Engineer: The target is a bacterial DNA-binding protein of the MmcQ/YjbR family: MPTSKQILNKLRRICLSYPDAEESETWGKPHFRVKNKIFCGFGEEEDGTPVIGFKLSMAHQKKVIARSGFWKAPYVGKHGWVSMDASKIKDWKKVEAFVDESFRLIAPKRTLAKLED

The starting binder is this nanobody: QVQLVESGGGLVQPGGSLRLSCAASGSTLSDTSRGWYRQAPGKQRELVAHIDSDGDADYADSVKGRFTISRDNAKNTVYLQMNSLKPEDTAVYYCNEAPPEEYWGVYFGPLPKGSWGQGTQVTVSS

The predicted pose of the binder on its target:
């Protein structure tokens, strides 16, 4: 099983590939921001289970949280946020797609224009 | 920038009540979450209550049924009504205003980034 550090390093490579993306350490755990707004986060359950968070459209959130290993994020779930058990990721292309959707929902239009081309 | 000022703290006997207020001034975000946190001596700052822009509230288990968070958007003010106070409620109470996504990580212990007040002391003692 991959370690939390290995999982986080993969997530860093994905998140920091986006324009204007930055990693924050103000919460003691890494979160990824675009123009100071979180678009992806990483945390751990009390038992050490790694968790990735991202925002989806409301319709997509509804479908995704019906799957094993996904749930509505506490406090912010009504705003499209999803938490994912990252200990059992087999297909990182799915994580890339979730991060891409989250980034596009949160980033300003000027930043999104940099993805064109 | 948002400035937050807490008020309403004080000394109260066990079983008593206090109402805290958190007034915001300056530019405020239209879609913000507000939270009340507390920090007892030697302890980490912990979430007590959260309210989103729609008025939906969440509470720490230790205060459910005793505390009520509410907001008055016209006055840019958030309230914490604290009833049936116990000595373990003694702490400095802080308010926070932040974009909703800052509260994603709160479940795991991190504090939201946003704006913080200077705090108001609540002491519950006989």
């Amino acid at each position: 099983m991959p370690t939390s550090k290995q999982i986080l390093n993969k997530l860093r490579r994905i998140c920091l590939s986006y324009p204007d993306a930055e990693e924050s350490e103000t919460w003691g755990k890494p979160h990824f921001r675009v123009k100071n707004k979180i678009f992806c986060g990483f945390g751990e359950e009390e038992d050490g289970t790694p968790v990735i968070g991202f925002k989806l459209s409301m319709a997509h959130q509804k479908k995704v949280i019906a799957r094993s290993g996904f749930w509505k994020a506490p406090y912010v779930g009504k705003h499209g946020w999803v938490s994912m058990d990252a200990s059992k990721i087999k297909d990182w292309k799915k994580v890339e797609a979730f991060v891409d959707e989250s980034f596009r929902l949160i980033a300003p239009k000027r930043t999104l224009a940099k993805l064109e081309d | 920038q948002v400035q937050l000022v807490e008020s309403g703290g004080g000394l109260v006997q066990p079983g008593g009540s206090l109402r805290l207020s958190c007034a915001a001034s300056g530019s405020t975000l239209s879609d913000t979450s507000r939270g009340w946190y507390r920090q007892a001596p030697g302890k980490q700052r912990e979430l007590v209550a959260h309210i989103d822009s729609d008025g939906d509230a969440d509470y720490a288990d230790s205060v459910k049924g005793r505390f009520t968070i509410s907001r008055d958007n016209a006055k840019n003010t958030v309230y914490l009504q604290m009833n049936s106070l116990k000595p373990e409620d003694t702490a400095v109470y802080y308010c926070n205003e932040a974009p909703p996504e800052e509260y994603w990580g709160v479940y795991f212990g991190p504090l939201p980034k946003g704006s913080w007040g200077q705090g108001t002391q609540v002491t519950v003692s006989s």

What does the site look like?

Analyst: It is mostly strands and loops. The target offers a largely nonpolar patch around Gly41, Phe42, Ile52, Gly53, Val76 and Trp81, aromatic loop residues Trp27 and Tyr75, and positive charges including Arg33 and Lys78. Numbering runs sequentially along each chain, without an antibody scheme. All structures and binding effects here are a model's predictions, presumably reasonable but not measured.

Engineer: What does Asp56Thr do in the binder's CDR2 loop?

Analyst: It ranks lower than the starting design. A negative charge gives way to a neutral, branched side chain, but neither design is placed reliably on the target, so contacts cannot explain the loss.

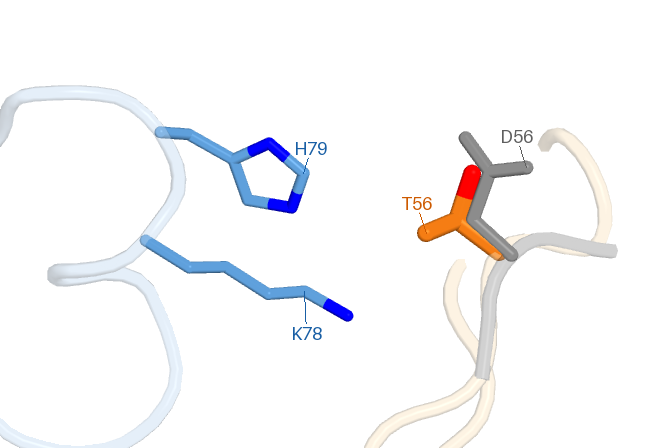
Asp56Thr near target Lys78 and His79, with the old binder overlaid on the new pose, the old side chain gray, the new one orange and target residues blue. Only one of the repeated predictions is pictured each time, with dashes for its possible hydrogen bonds; the discussion ignores those that don't recur across predictions.

Engineer: And Asp52Gly, in the same loop?

Analyst: Predicted binding is weaker than at the start. Glycine removes a charge and frees the backbone, though without a dependable pose either explanation is speculation.

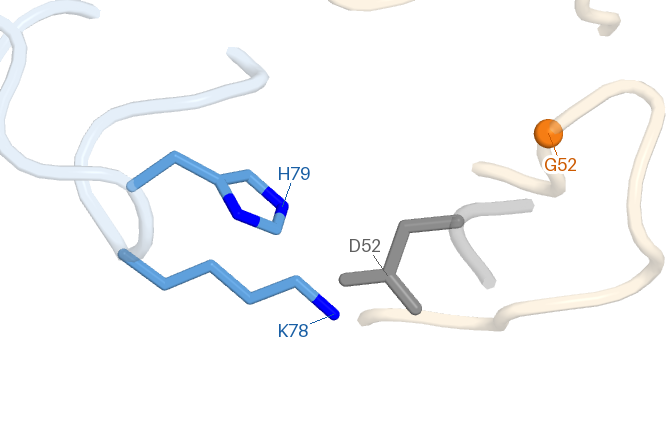
Asp52Gly with target Lys78 and His79.

Engineer: How about Lys113Val in CDR3?

Analyst: The calculation disfavors it, so the starting sequence remains the working design. A long, positive side chain becomes short and nonpolar, and the binder's placement stays too uncertain to say why that hurts.

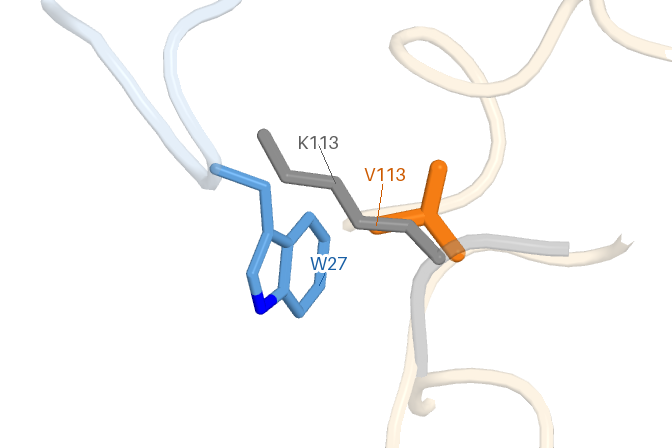
Lys113Val near target Trp27, with the old binder overlaid on the new pose.

Engineer: What about Lys113Arg?

Analyst: It ranks higher and becomes the working design. Where the lysine version has no trustworthy pose, Arg113 lies against target Trp27 and Arg33 and hydrogen-bonds to Asn36. Its flat guanidinium group suits both stacking and hydrogen bonding, which may outweigh repulsion from Arg33. Lysine is positive too, so charge alone is an unlikely explanation.

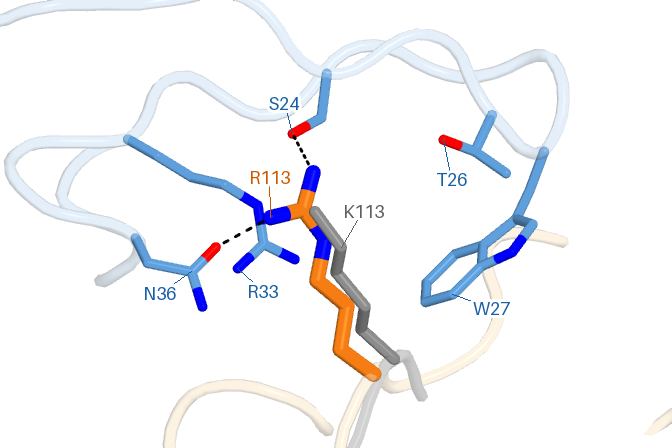
Lys113Arg with target Trp27, Arg33 and Asn36.

Engineer: With Arg113 in place, how does Trp104Met/Pro112Met in CDR3 fare?

Analyst: Predicted binding is far weaker. In the working design, Trp104 rests against target His31, Gly41, Phe42, Ile52, Gly53, Val76 and Trp81 and hydrogen-bonds to Ser83, while Pro112 only grazes target Trp27. The variant cannot be placed with confidence. Losing the broad indole ring is a plausible cause, but the two changes are not separated here.

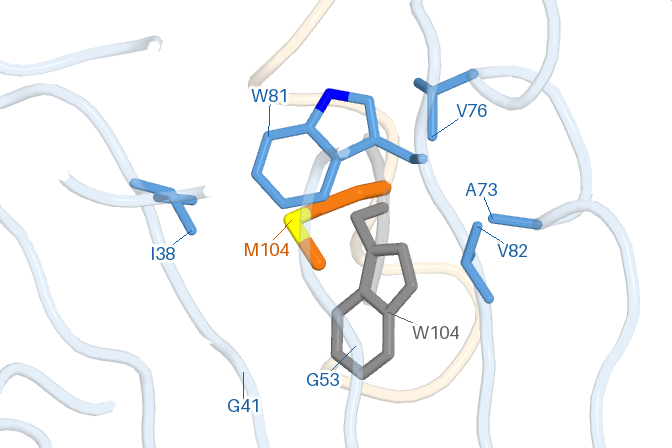
Trp104Met with target Gly41, Gly53, Val76 and Trp81.

Engineer: And Leu111Phe/Pro112Ala, also in CDR3?

Analyst: That ranks far lower than the working design. Leu111 sits against target Trp27, which Pro112 just brushes, and replacing both leaves no reliable pose. Phenylalanine may fit poorly, or the loop may need proline's rigidity; either change could be responsible.

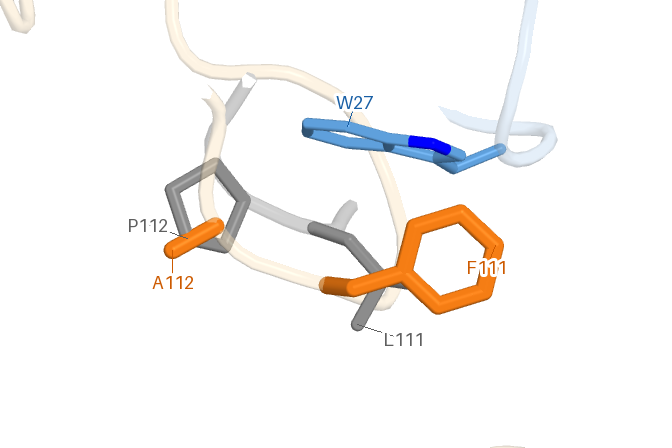
Leu111Phe/Pro112Ala near target Trp27, overlaid on the earlier design's pose.

Engineer: What does Trp104Ser do by itself?

Analyst: It is disfavored by the calculation, and the pose becomes uncertain. Serine can form hydrogen bonds, but is presumably too small and polar to cover the patch that tryptophan occupies.

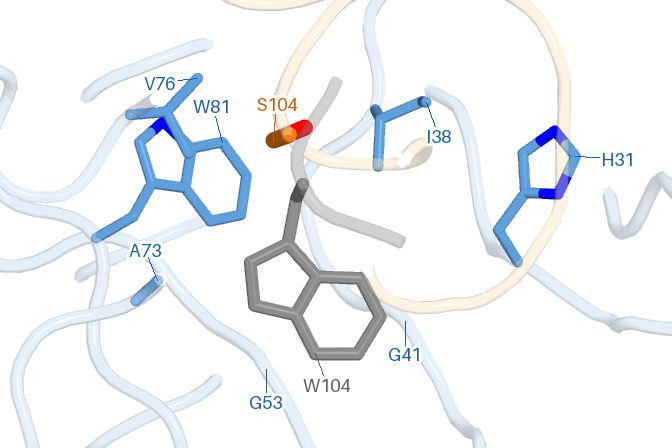
Trp104Ser with target His31, Gly41, Gly53, Val76 and Trp81.

Engineer: And Trp104His?

Analyst: Predicted binding is much weaker, with no settled placement. Histidine keeps an aromatic ring and a possible donor for target Ser83, yet these apparently cannot replace tryptophan's larger nonpolar face. The contacts do not explain why the drop exceeds serine's.

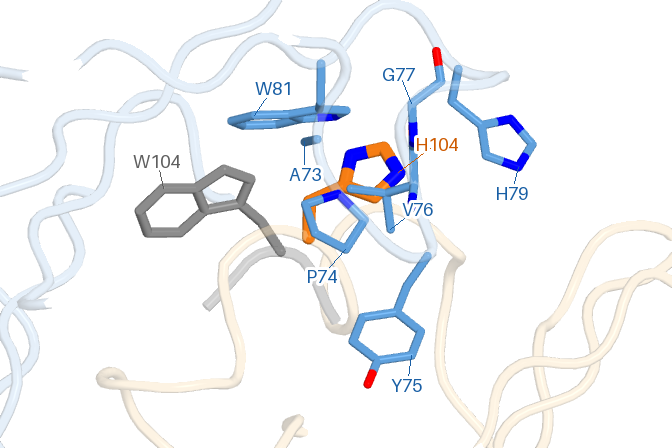
Trp104His near target Tyr75, Val76, His79 and Trp81, overlaid on the earlier design's pose.

Engineer: How does Asp56Thr/Leu111Thr do, spanning CDR2 and CDR3?

Analyst: It ranks lower. The working design has a salt bridge from Asp56 to target Lys78 and nonpolar contact between Leu111 and target Trp27, whereas the variant has no dependable pose. Threonine lacks both aspartate's charge and leucine's reach, but the loss cannot be assigned to one position.

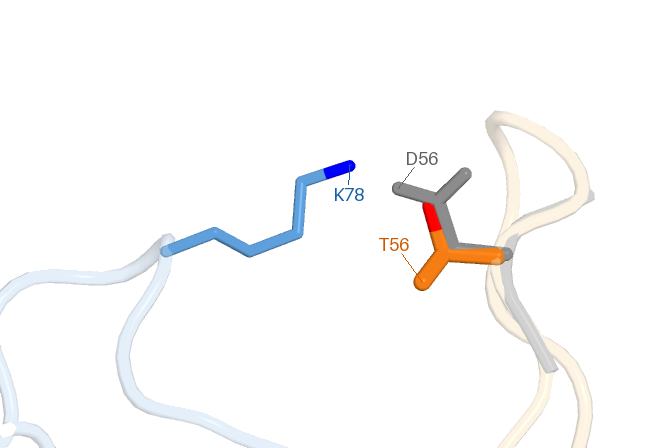
Asp56Thr near target Lys78, overlaid on the earlier design's pose.

Engineer: What about Asp56Tyr alone?

Analyst: Predicted binding is about the same, and the working design keeps Asp56. The salt bridge to target Lys78 gives way to a glancing contact, suggesting that this bridge is dispensable. Since threonine is disfavored in the starting design, side-chain shape may matter here as well.

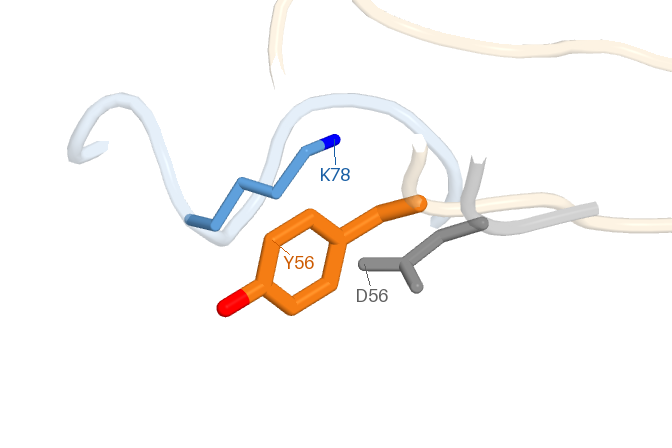
Asp56Tyr with target Lys78.

Engineer: Back in CDR3, how does Trp104Tyr compare?

Analyst: It ranks below the working design. Tyrosine is large, aromatic and able to donate a hydrogen bond, yet the binder loses its well-defined placement. Its single ring and terminal hydroxyl probably cannot reproduce the indole's fit against the patch and target Ser83.

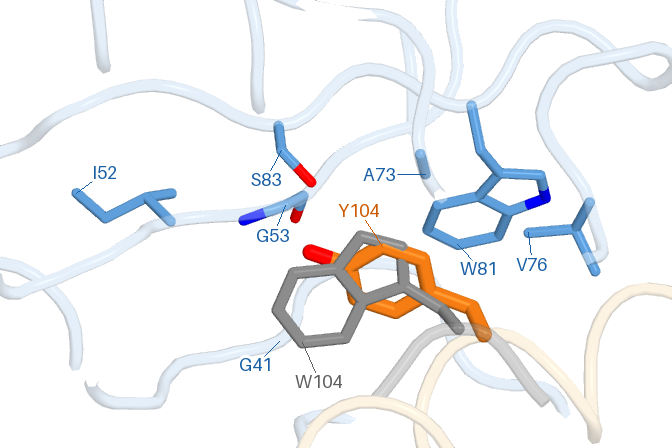
Trp104Tyr with target Ile52, Val76, Trp81 and Ser83.

Engineer: And Trp104Val?

Analyst: The calculation disfavors it, so Trp104 stays. Valine is nonpolar but short, and gives no reliable pose. Target Gly41 and Gly53 have no side chains and likely leave room that a broad, flat ring fills best.

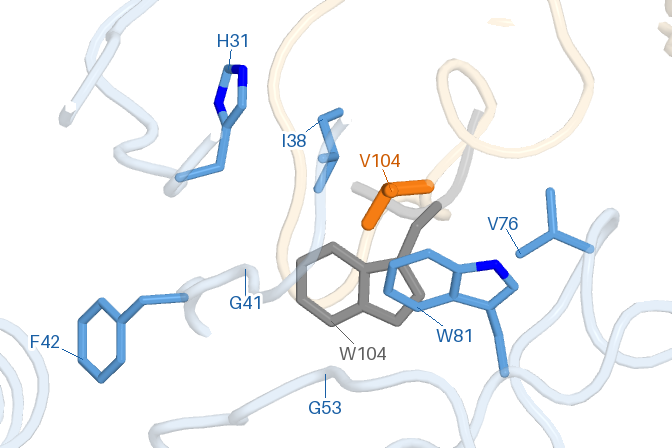
Trp104Val with target Gly41, Phe42, Gly53, Val76 and Trp81.

Engineer: What happens with Pro110Leu in CDR3?

Analyst: Predicted binding is stronger, and the change joins Arg113 in the working design. Proline contacts target Lys29 and His31; leucine keeps both and also reaches Thr26. The longer nonpolar side chain or freer backbone may explain the gain, which comes even though binder Trp104 loses contact with target Ile52.

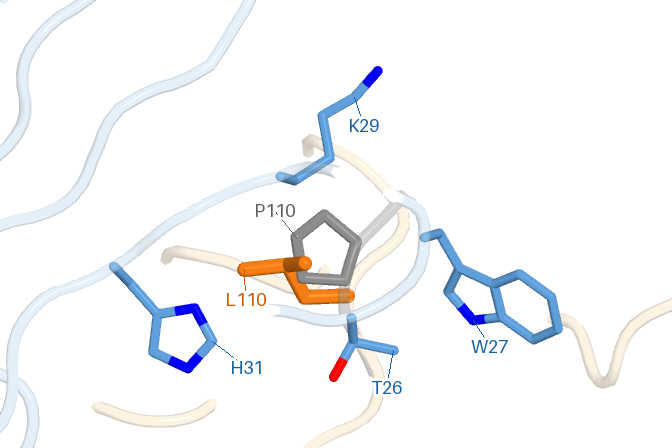
Pro110Leu with target Thr26, Trp27, Lys29 and His31.

Engineer: On that background, what about Glu102Asp in the same loop?

Analyst: It is favored by the calculation and carried forward. Aspartate keeps glutamate's salt bridge to target Arg33 and adds contact with Ile38. Binder Glu101 now meets Ile38 too, and Trp104 regains target Ile52, while binder Pro100 loses touch with target His79. Holding the same charge on a shorter side chain may draw this stretch into a closer fit.

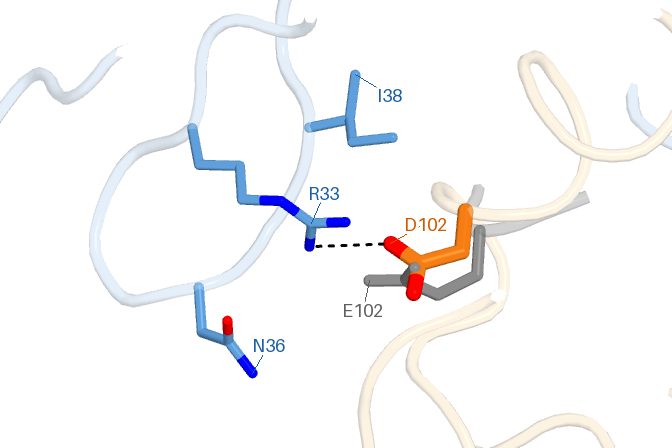
Glu102Asp with target Arg33, Asn36 and Ile38.

Engineer: How does Ser53Ile/Pro100Ile fare, in CDR2 and CDR3 respectively?

Analyst: It ranks higher, and both changes enter the working design. Pro100 only skims target Val76, whereas Ile100 settles against target His79. Binder position 53 makes no consistent target contact before or after. Nonpolar packing against the histidine ring is a plausible benefit, but neither change is tested alone.

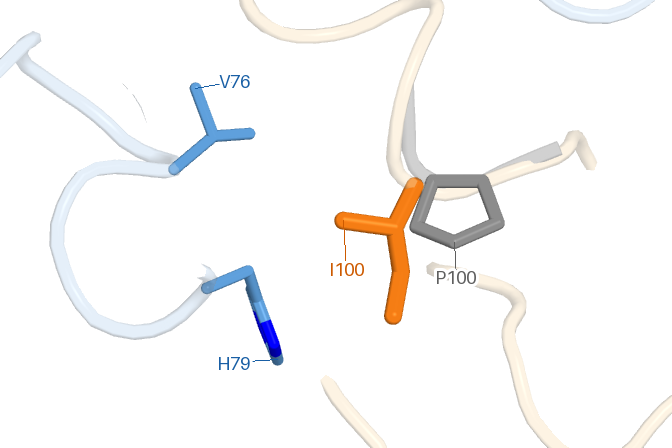
Pro100Ile with target Val76 and His79.

Engineer: Which design comes out best overall?

Analyst: The one carrying Ser53Ile/Pro100Ile/Glu102Asp/Pro110Leu/Lys113Arg, which ranks far higher than the start and has a confidently predicted interface: QVQLVESGGGLVQPGGSLRLSCAASGSTLSDTSRGWYRQAPGKQRELVAHIDIDGDADYADSVKGRFTISRDNAKNTVYLQMNSLKPEDTAVYYCNEAPIEDYWGVYFGLLPRGSWGQGTQVTVSS

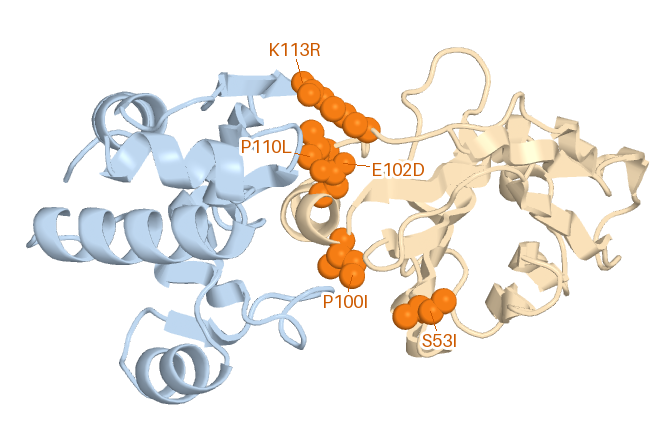
The whole final complex, with the target pale blue, the binder pale orange and side chains that differ from the start as orange spheres.

Engineer: So what does this target want from a binder?

Analyst: The predictions favor an interface carried mainly by CDR3, with Trp104 covering the nonpolar patch and hydrogen-bonding to target Ser83. They also favor arginine at 113 to reach target Asn36, a short acid at 102 for target Arg33, and leucine at 110 against target Thr26 and His31. Ile100, beside target His79, is supported only together with Ile53.

Other modelled contacts are less well tested. Binder Asp52, Asp54 and Asp56 pair with target Lys78, and Gln44 and Leu111 meet target Trp27. Binder Leu47, His50, Asp58, Tyr103 and Tyr107 gather around target Tyr75. Tyr107 also hydrogen-bonds to target Glu45, while binder Phe108 lies along target Gly43 to Glu45 and makes a backbone hydrogen bond to Lys29.

Above all, the predictions argue against replacing Trp104, even with tyrosine or histidine. Every variant altering Leu111 or Pro112 also ranks lower, although each carries a second change. Glycine at 52, threonine at 56 and valine at 113 are disfavored in the starting design, for reasons the structures leave open.